# Designing a minibinder for a Fusarium cell wall galactomannoprotein

Target, the galactomannoprotein or one domain of it: MRFSLNFVLLGAASVANAFISPSQLIRGIDDLIHKTEDLIKPAGQLSISNAPSLILGSGPFFEVITGLRDVTRLTTDIGGSLSGATKGTFEGKDGDQIVASVKKLSDTFGNLLDAFLEKADIFGEIPFVGAPFRIAIALTKHAFQEFTGTIIDTLSGQQANDARSSVQSVDGKFSRTITITEN

Starting binder: RRSRRRRKLLKIILLIFEALRGFDSGEDPDPEDFDEIFEVIESANSKEFIAVFDVILAYIRSIGRRRRR

The two are predicted to dock like this:
């Protein structure tokens, strides 16, 4: 474990500007997509009856909050592997694949947020879960924006614009989800 | 720099503690507390957020332990 990808990147002086490969980045984003998709089911299971289980460290609310933590951790790990990357680092076919991965990630977050929005009515009924959930969503939103911004900074031209448009398409859903947990 | 980062993290943790104090009593947090929390989140580095998530989860579990006694 001490010879992680991050360690290898840090150990190469003239390759200190070398970053994870395009394929490694795409695999990292795919892992992130998978982790985010895994939260859609417990998000759909949120209910008044299972909310008290959060206090006991179990149930769908607990699964969602811990899952968002894991998603956030993965975004910071991958983003750190891009440290020092500049515009044009990824281009051509590699850039196209990264743009497609960012779009899929954004769509997946949109689906997760849609699941939360479908549960809007229960947040008004359960005051003790709204606050931790609202904070968790706000942390996740900022981490997502930092992560995707880092990726967009490696792209240029139309690729950067396309990735930015995909990310912006989900911003409204983040804000609405934070609002419905307000009470 | 580390001092500034630690002060931001401590501020976030303290604000979250205050927002979650009503959790045990069923009272909603003051909306103005959330505005300050969100402002600090927007200015913080997301690397710090794992600790914040862990504090949230630990606080919630501590409430559960107290209620069972």

All structures and binding outcomes here are computed, not measured.

## Contacts across the binder's helices

True or false: compared with the starting binder, our initial template, L20V+I37V+E42V changes predicted binding very little.

False; predicted binding deteriorates sharply, and the template stays. In the template, L20 on helix 1 rests against target A131 and P132, while on helix 2, I37 grazes target I135 and E42 forms a salt bridge with target K141. Valine shortens the nonpolar side chains and removes the charge. The variant cannot be placed reliably, and any of these losses could be responsible.

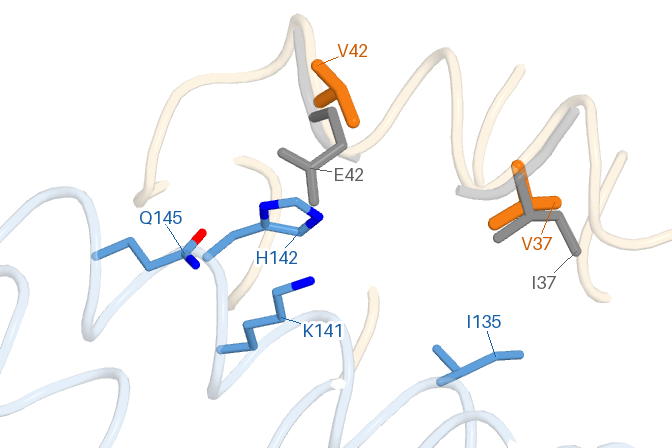
E42V and I37V near target I135, K141 and H142, with old side chains gray, new ones orange and target residues blue. These views use one predicted model apiece and draw its polar contacts as dashes; only those that persist from model to model count as bonds in the text.

For the helix 3 variant F53Y+I60L+R61M, which way, if any, does predicted binding move?

It stays about level, so the template is kept. Y53 preserves the phenylalanine's packing against target L68, R69, T72, A136 and L139, and adds hydrogen bonds to target T72 and T140. L60 trades target I55 for V129, and M61 remains peripheral. The site seems to accommodate a hydroxyl, though the combination brings no net gain.

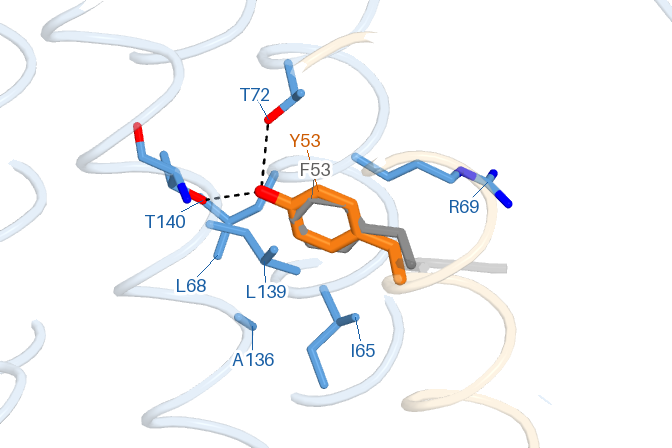
F53Y among target L68, R69, T72, A136, L139 and T140.

For predicted binding, is F34H+A44P+R68N an upgrade or a downgrade?

A large downgrade, with no dependable bound structure. Histidine puts a more polar ring where F34, on helix 2, lay against target A131, R134 and I135. Proline constrains the loop where the backbone of A44 hydrogen-bonds to target H142. Either seems a likelier cause than losing binder R68, which only brushed target L56.

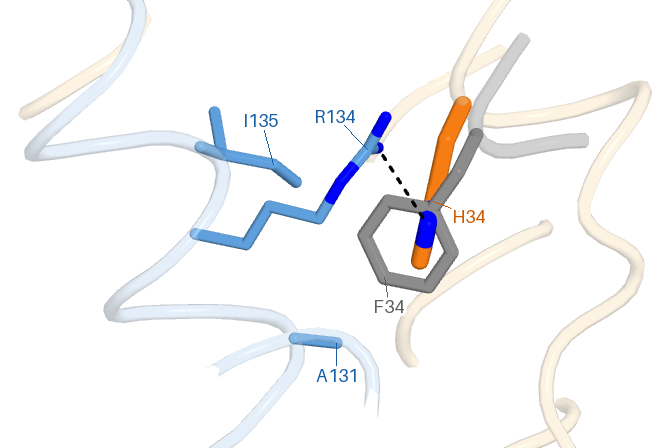
F34H beside target A131, R134 and I135.

## Helix 1, the loops and neighbouring helices

True or false: compared with the template, F23A+D28K changes predicted binding very little.

False; predicted binding improves, and this variant becomes the template. F23 on helix 1 leaned on target F128, whereas the smaller A23 sits against target P127. Loop residue D28 skimmed target N183, and K28 has no lasting partner. Less bulk may let the helix settle better, but the charge reversal could also contribute.

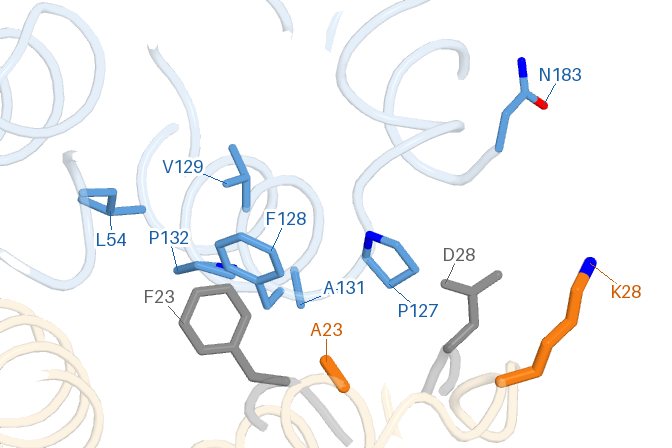
F23A and D28K with target P127, F128 and N183.

In which direction, if any, does L14A+S46G+I60L shift predicted binding?

Steeply downward, and the complex can no longer be modelled with confidence. S46, at the start of helix 3, touched target A143 and hydrogen-bonded to target E146 through both backbone and side chain. Glycine lacks that hydroxyl. L14 had no persistent target contact but may support the binder's fold. I60L, facing target L54, I55 and P132, appeared earlier in a neutral variant, making it a weaker suspect.

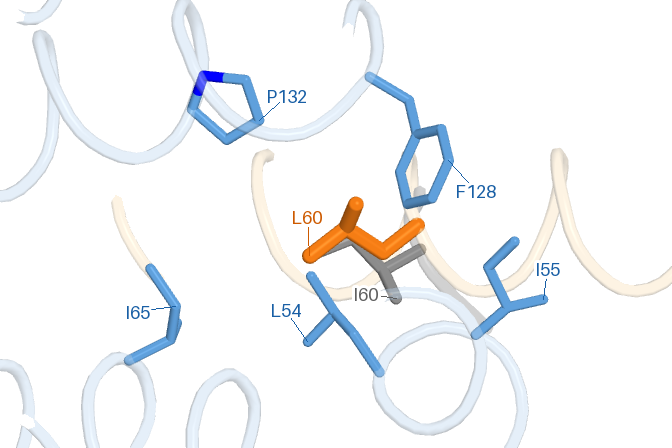
I60L near target L54, I55 and P132.

Is D24K+N45D an upgrade or a downgrade in predicted binding?

Neither; it is a sideways move and is not kept. Position 24 stays clear of the target with either charge. In the loop, D45 puts a negative charge near target E146, which N45 only grazed, and binder I60 loses target I55. Any repulsion may be weak at this edge, or offset by D24K.

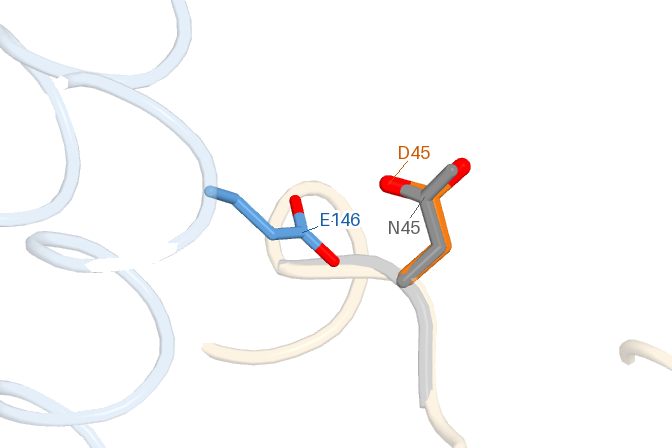
N45D beside target E146.

True or false: F38V+I56V leaves predicted binding close to the template's.

False; predicted binding falls heavily, and no trustworthy pose emerges. F38 on helix 2 reached target R134, A138 and I178, while I56 on helix 3 met target I135. Both valines are smaller, so they probably leave gaps in the nonpolar packing, though their effects cannot be separated.

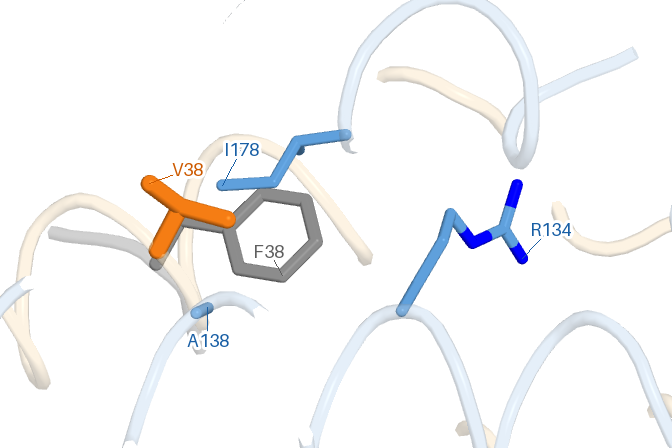
F38V facing target R134, A138 and I178.

For the helix 1 variant A19I+D24A, what is the direction of any shift in predicted binding?

Upward, and it becomes the template. Neither original residue had a stable target contact. Now I19 lightly touches target A131 and A24 lightly touches target F128, while binder I60 loses target I55. Such faint contacts hardly explain the gain, although both changes add nonpolar character and alanine favors a helix more than aspartate does.

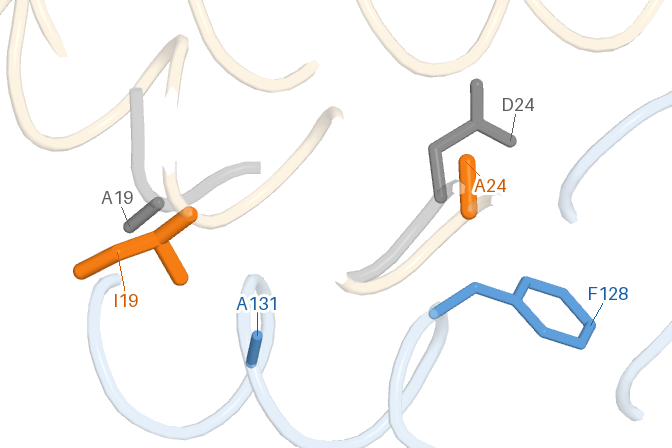
A19I and D24A near target A131 and F128.

## Helices 2 and 3

Does F34Q+S46G+G64K upgrade or downgrade predicted binding?

It is a severe downgrade. Q34 hydrogen-bonds to target R134 but gives up the ring's packing on target A131 and I135. G46 loses the hydrogen bonds to target E146, and K64 on helix 3 merely skims target I55 and L56. Binder I41 also stops packing on target H142, and the salt bridge from binder E42 to target K141 disappears. The new hydrogen bond seems poor compensation.

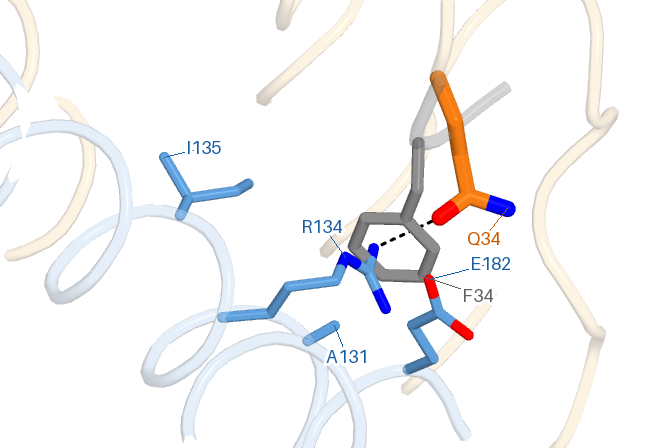
F34Q beside target A131, R134 and I135.

True or false: E27F+I60V+G64Y makes little difference to predicted binding.

False; predicted binding deteriorates greatly. In the loop, F27 loses the slight contact E27 had with target P127. Yet V60 keeps target L54 and adds P132, and Y64 lies against target I55 and F128, where glycine only grazed I55. The contacts do not account for the decline, and added packing is no guarantee of a better prediction.

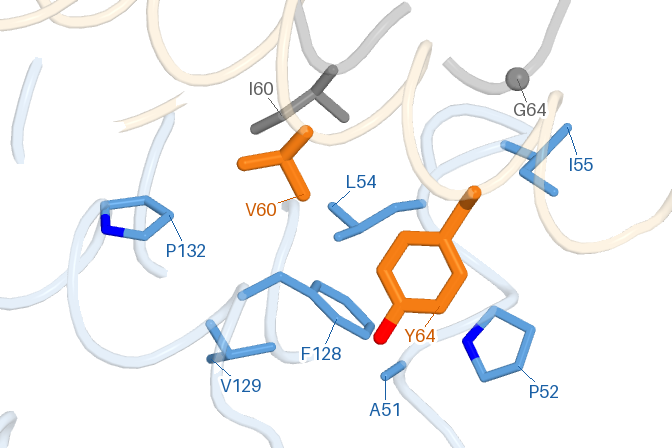
I60V and G64Y near target L54, I55, F128 and P132.

Which way, if at all, does predicted binding go with F34E+S46G+V52L?

Downward. E34 exchanges aromatic packing for a salt bridge with target R134, G46 loses target E146, and L52 on helix 3 meets target L139 as valine did. Nearby, binder F49 shifts from target L139 to A143. The decline is milder than with F34Q+S46G+G64K, perhaps because the salt bridge recovers something, but the third change differs too.

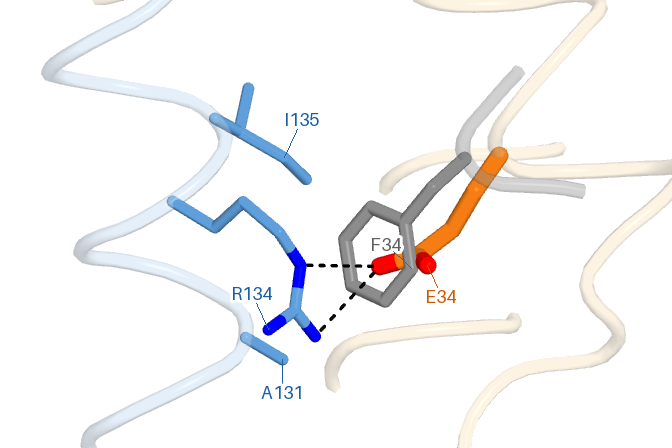
F34E with target A131, R134 and I135.

In predicted binding, is I41W+F53V an upgrade or a downgrade?

A major downgrade, leaving the binder's placement uncertain. I41 on helix 2 fitted against target A138, L139 and H142, where tryptophan may be too bulky. F53 stretched from target L68 and R69 to A136 and L139, a span valine is unlikely to fill. Crowding, a cavity or both could explain the result.

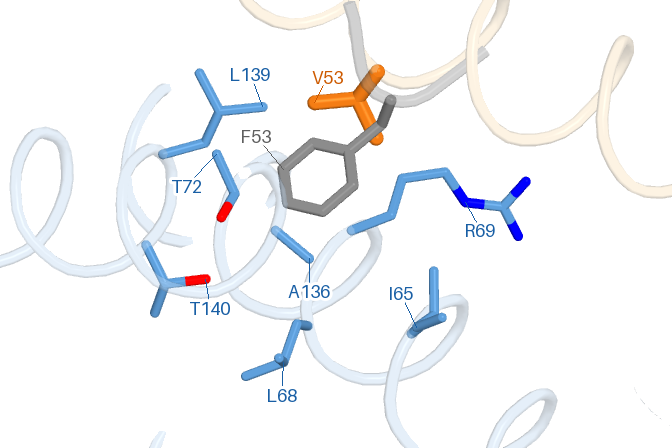
F53V among target L68, R69, T72, A136 and L139.

## Around target F128, I135 and E146

True or false: compared with the template, P31R+I37L+I63L barely alters predicted binding.

False; predicted binding improves greatly, and this variant becomes the template. L37 packs against target I135, which I37 did not steadily reach in the previous template, and binder L20 joins it. L63 on helix 3 keeps target I55 and adds F128. On helix 2, position 31 moves from grazing target E182 to grazing I180, and binder F34 and F38 stop packing on target R134. Leucine's shape may suit these nonpolar patches, and removing proline may steady the helix, but no single change can be credited.

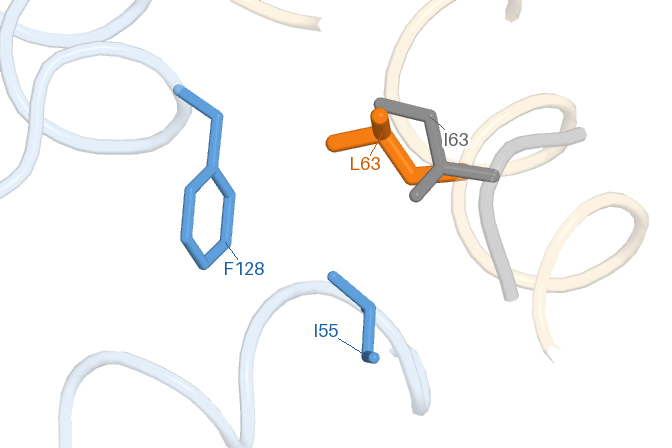
I63L beside target I55 and F128.

For S46G+Y59F, in which direction does predicted binding move, if any?

Downward, so the template stays. Each change removes a hydroxyl. G46 keeps the backbone hydrogen bond to target E146 but loses the side-chain bond and the contact with target A143. Y59 on helix 3 hydrogen-bonded to the backbone of target F128 and rested on P132, whereas F59 holds no lasting contact. Either hydroxyl may help position the binder.

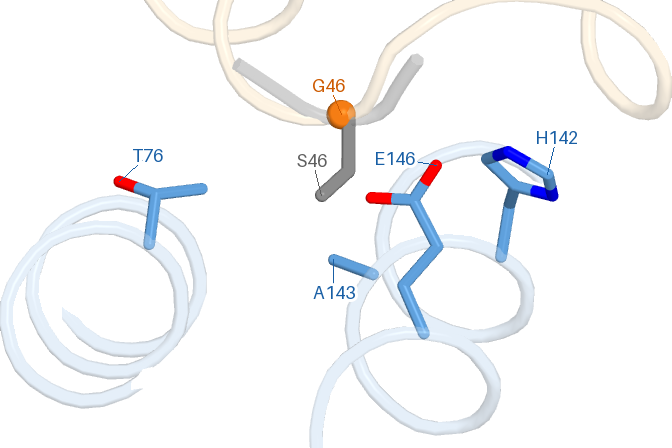
S46G near target H142, A143 and E146.

Is F34Q+S46G an upgrade or a downgrade for predicted binding?

A large downgrade. G46 again retains only its backbone bond to target E146. Q34 swaps packing on target A131, I135 and I180 for a hydrogen bond to R134. The drop exceeds that of S46G+Y59F on the same template, suggesting that losing the ring at 34 costs more than losing the hydroxyl at 59.

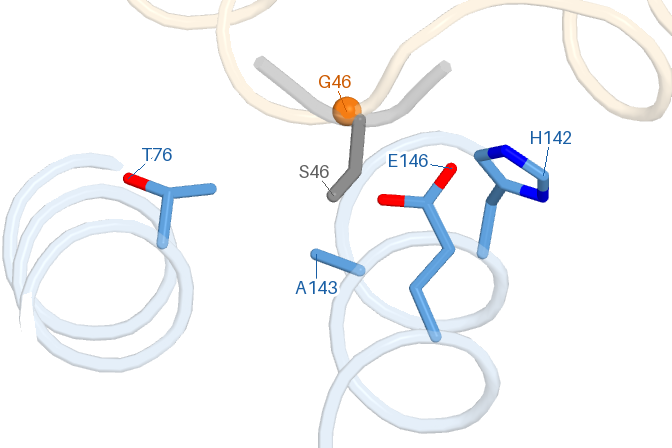
S46G, from the F34Q+S46G variant, with target H142, A143 and E146.

## What this target wants from a binder

The best design carries A19I+F23A+D24A+D28K+P31R+I37L+I63L. It has a confidently modelled interface and is predicted to bind far better than the start.

Its sequence: RRSRRRRKLLKIILLIFEILRGAASGEKPDREDFDELFEVIESANSKEFIAVFDVILAYIRSLGRRRRR

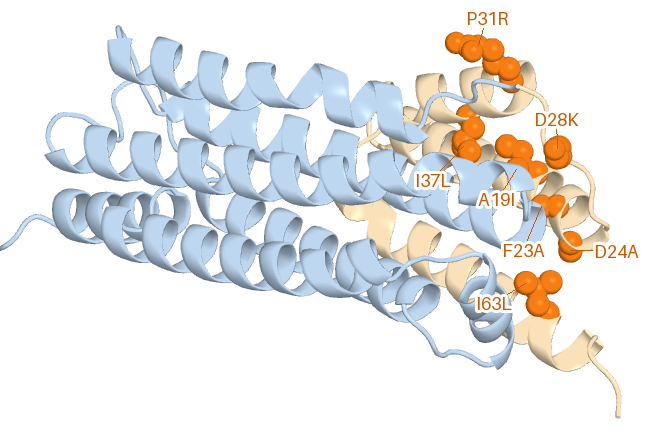
The whole final complex, with the target pale blue, the binder pale orange and side chains that differ from the start as orange spheres.

The predictions favor broad nonpolar coverage of the target helix running from A131 to L139. Binder I16, L20, L37, I41, V52 and I56 supply aliphatic side chains, and F34, F38, F49 and F53 supply rings, with tyrosine apparently tolerated at 53. Nearby, they favor a small A23 against target P127, and I60 and L63 against the patch of target L54, I55 and F128.

The favored polar contacts pair binder S46 with target E146, binder Y59 with the backbone of target F128, binder E42 with target K141, and binder D54 with target R69.

The predictions discourage polar replacements for F34, glycine at 46, valine at 20, 38, 42, 53 or 56, tryptophan at 41, proline at 44 and phenylalanine at 59, as well as the combination E27F+I60V+G64Y. Every variant combines several changes, so these preferences for individual positions remain inferences.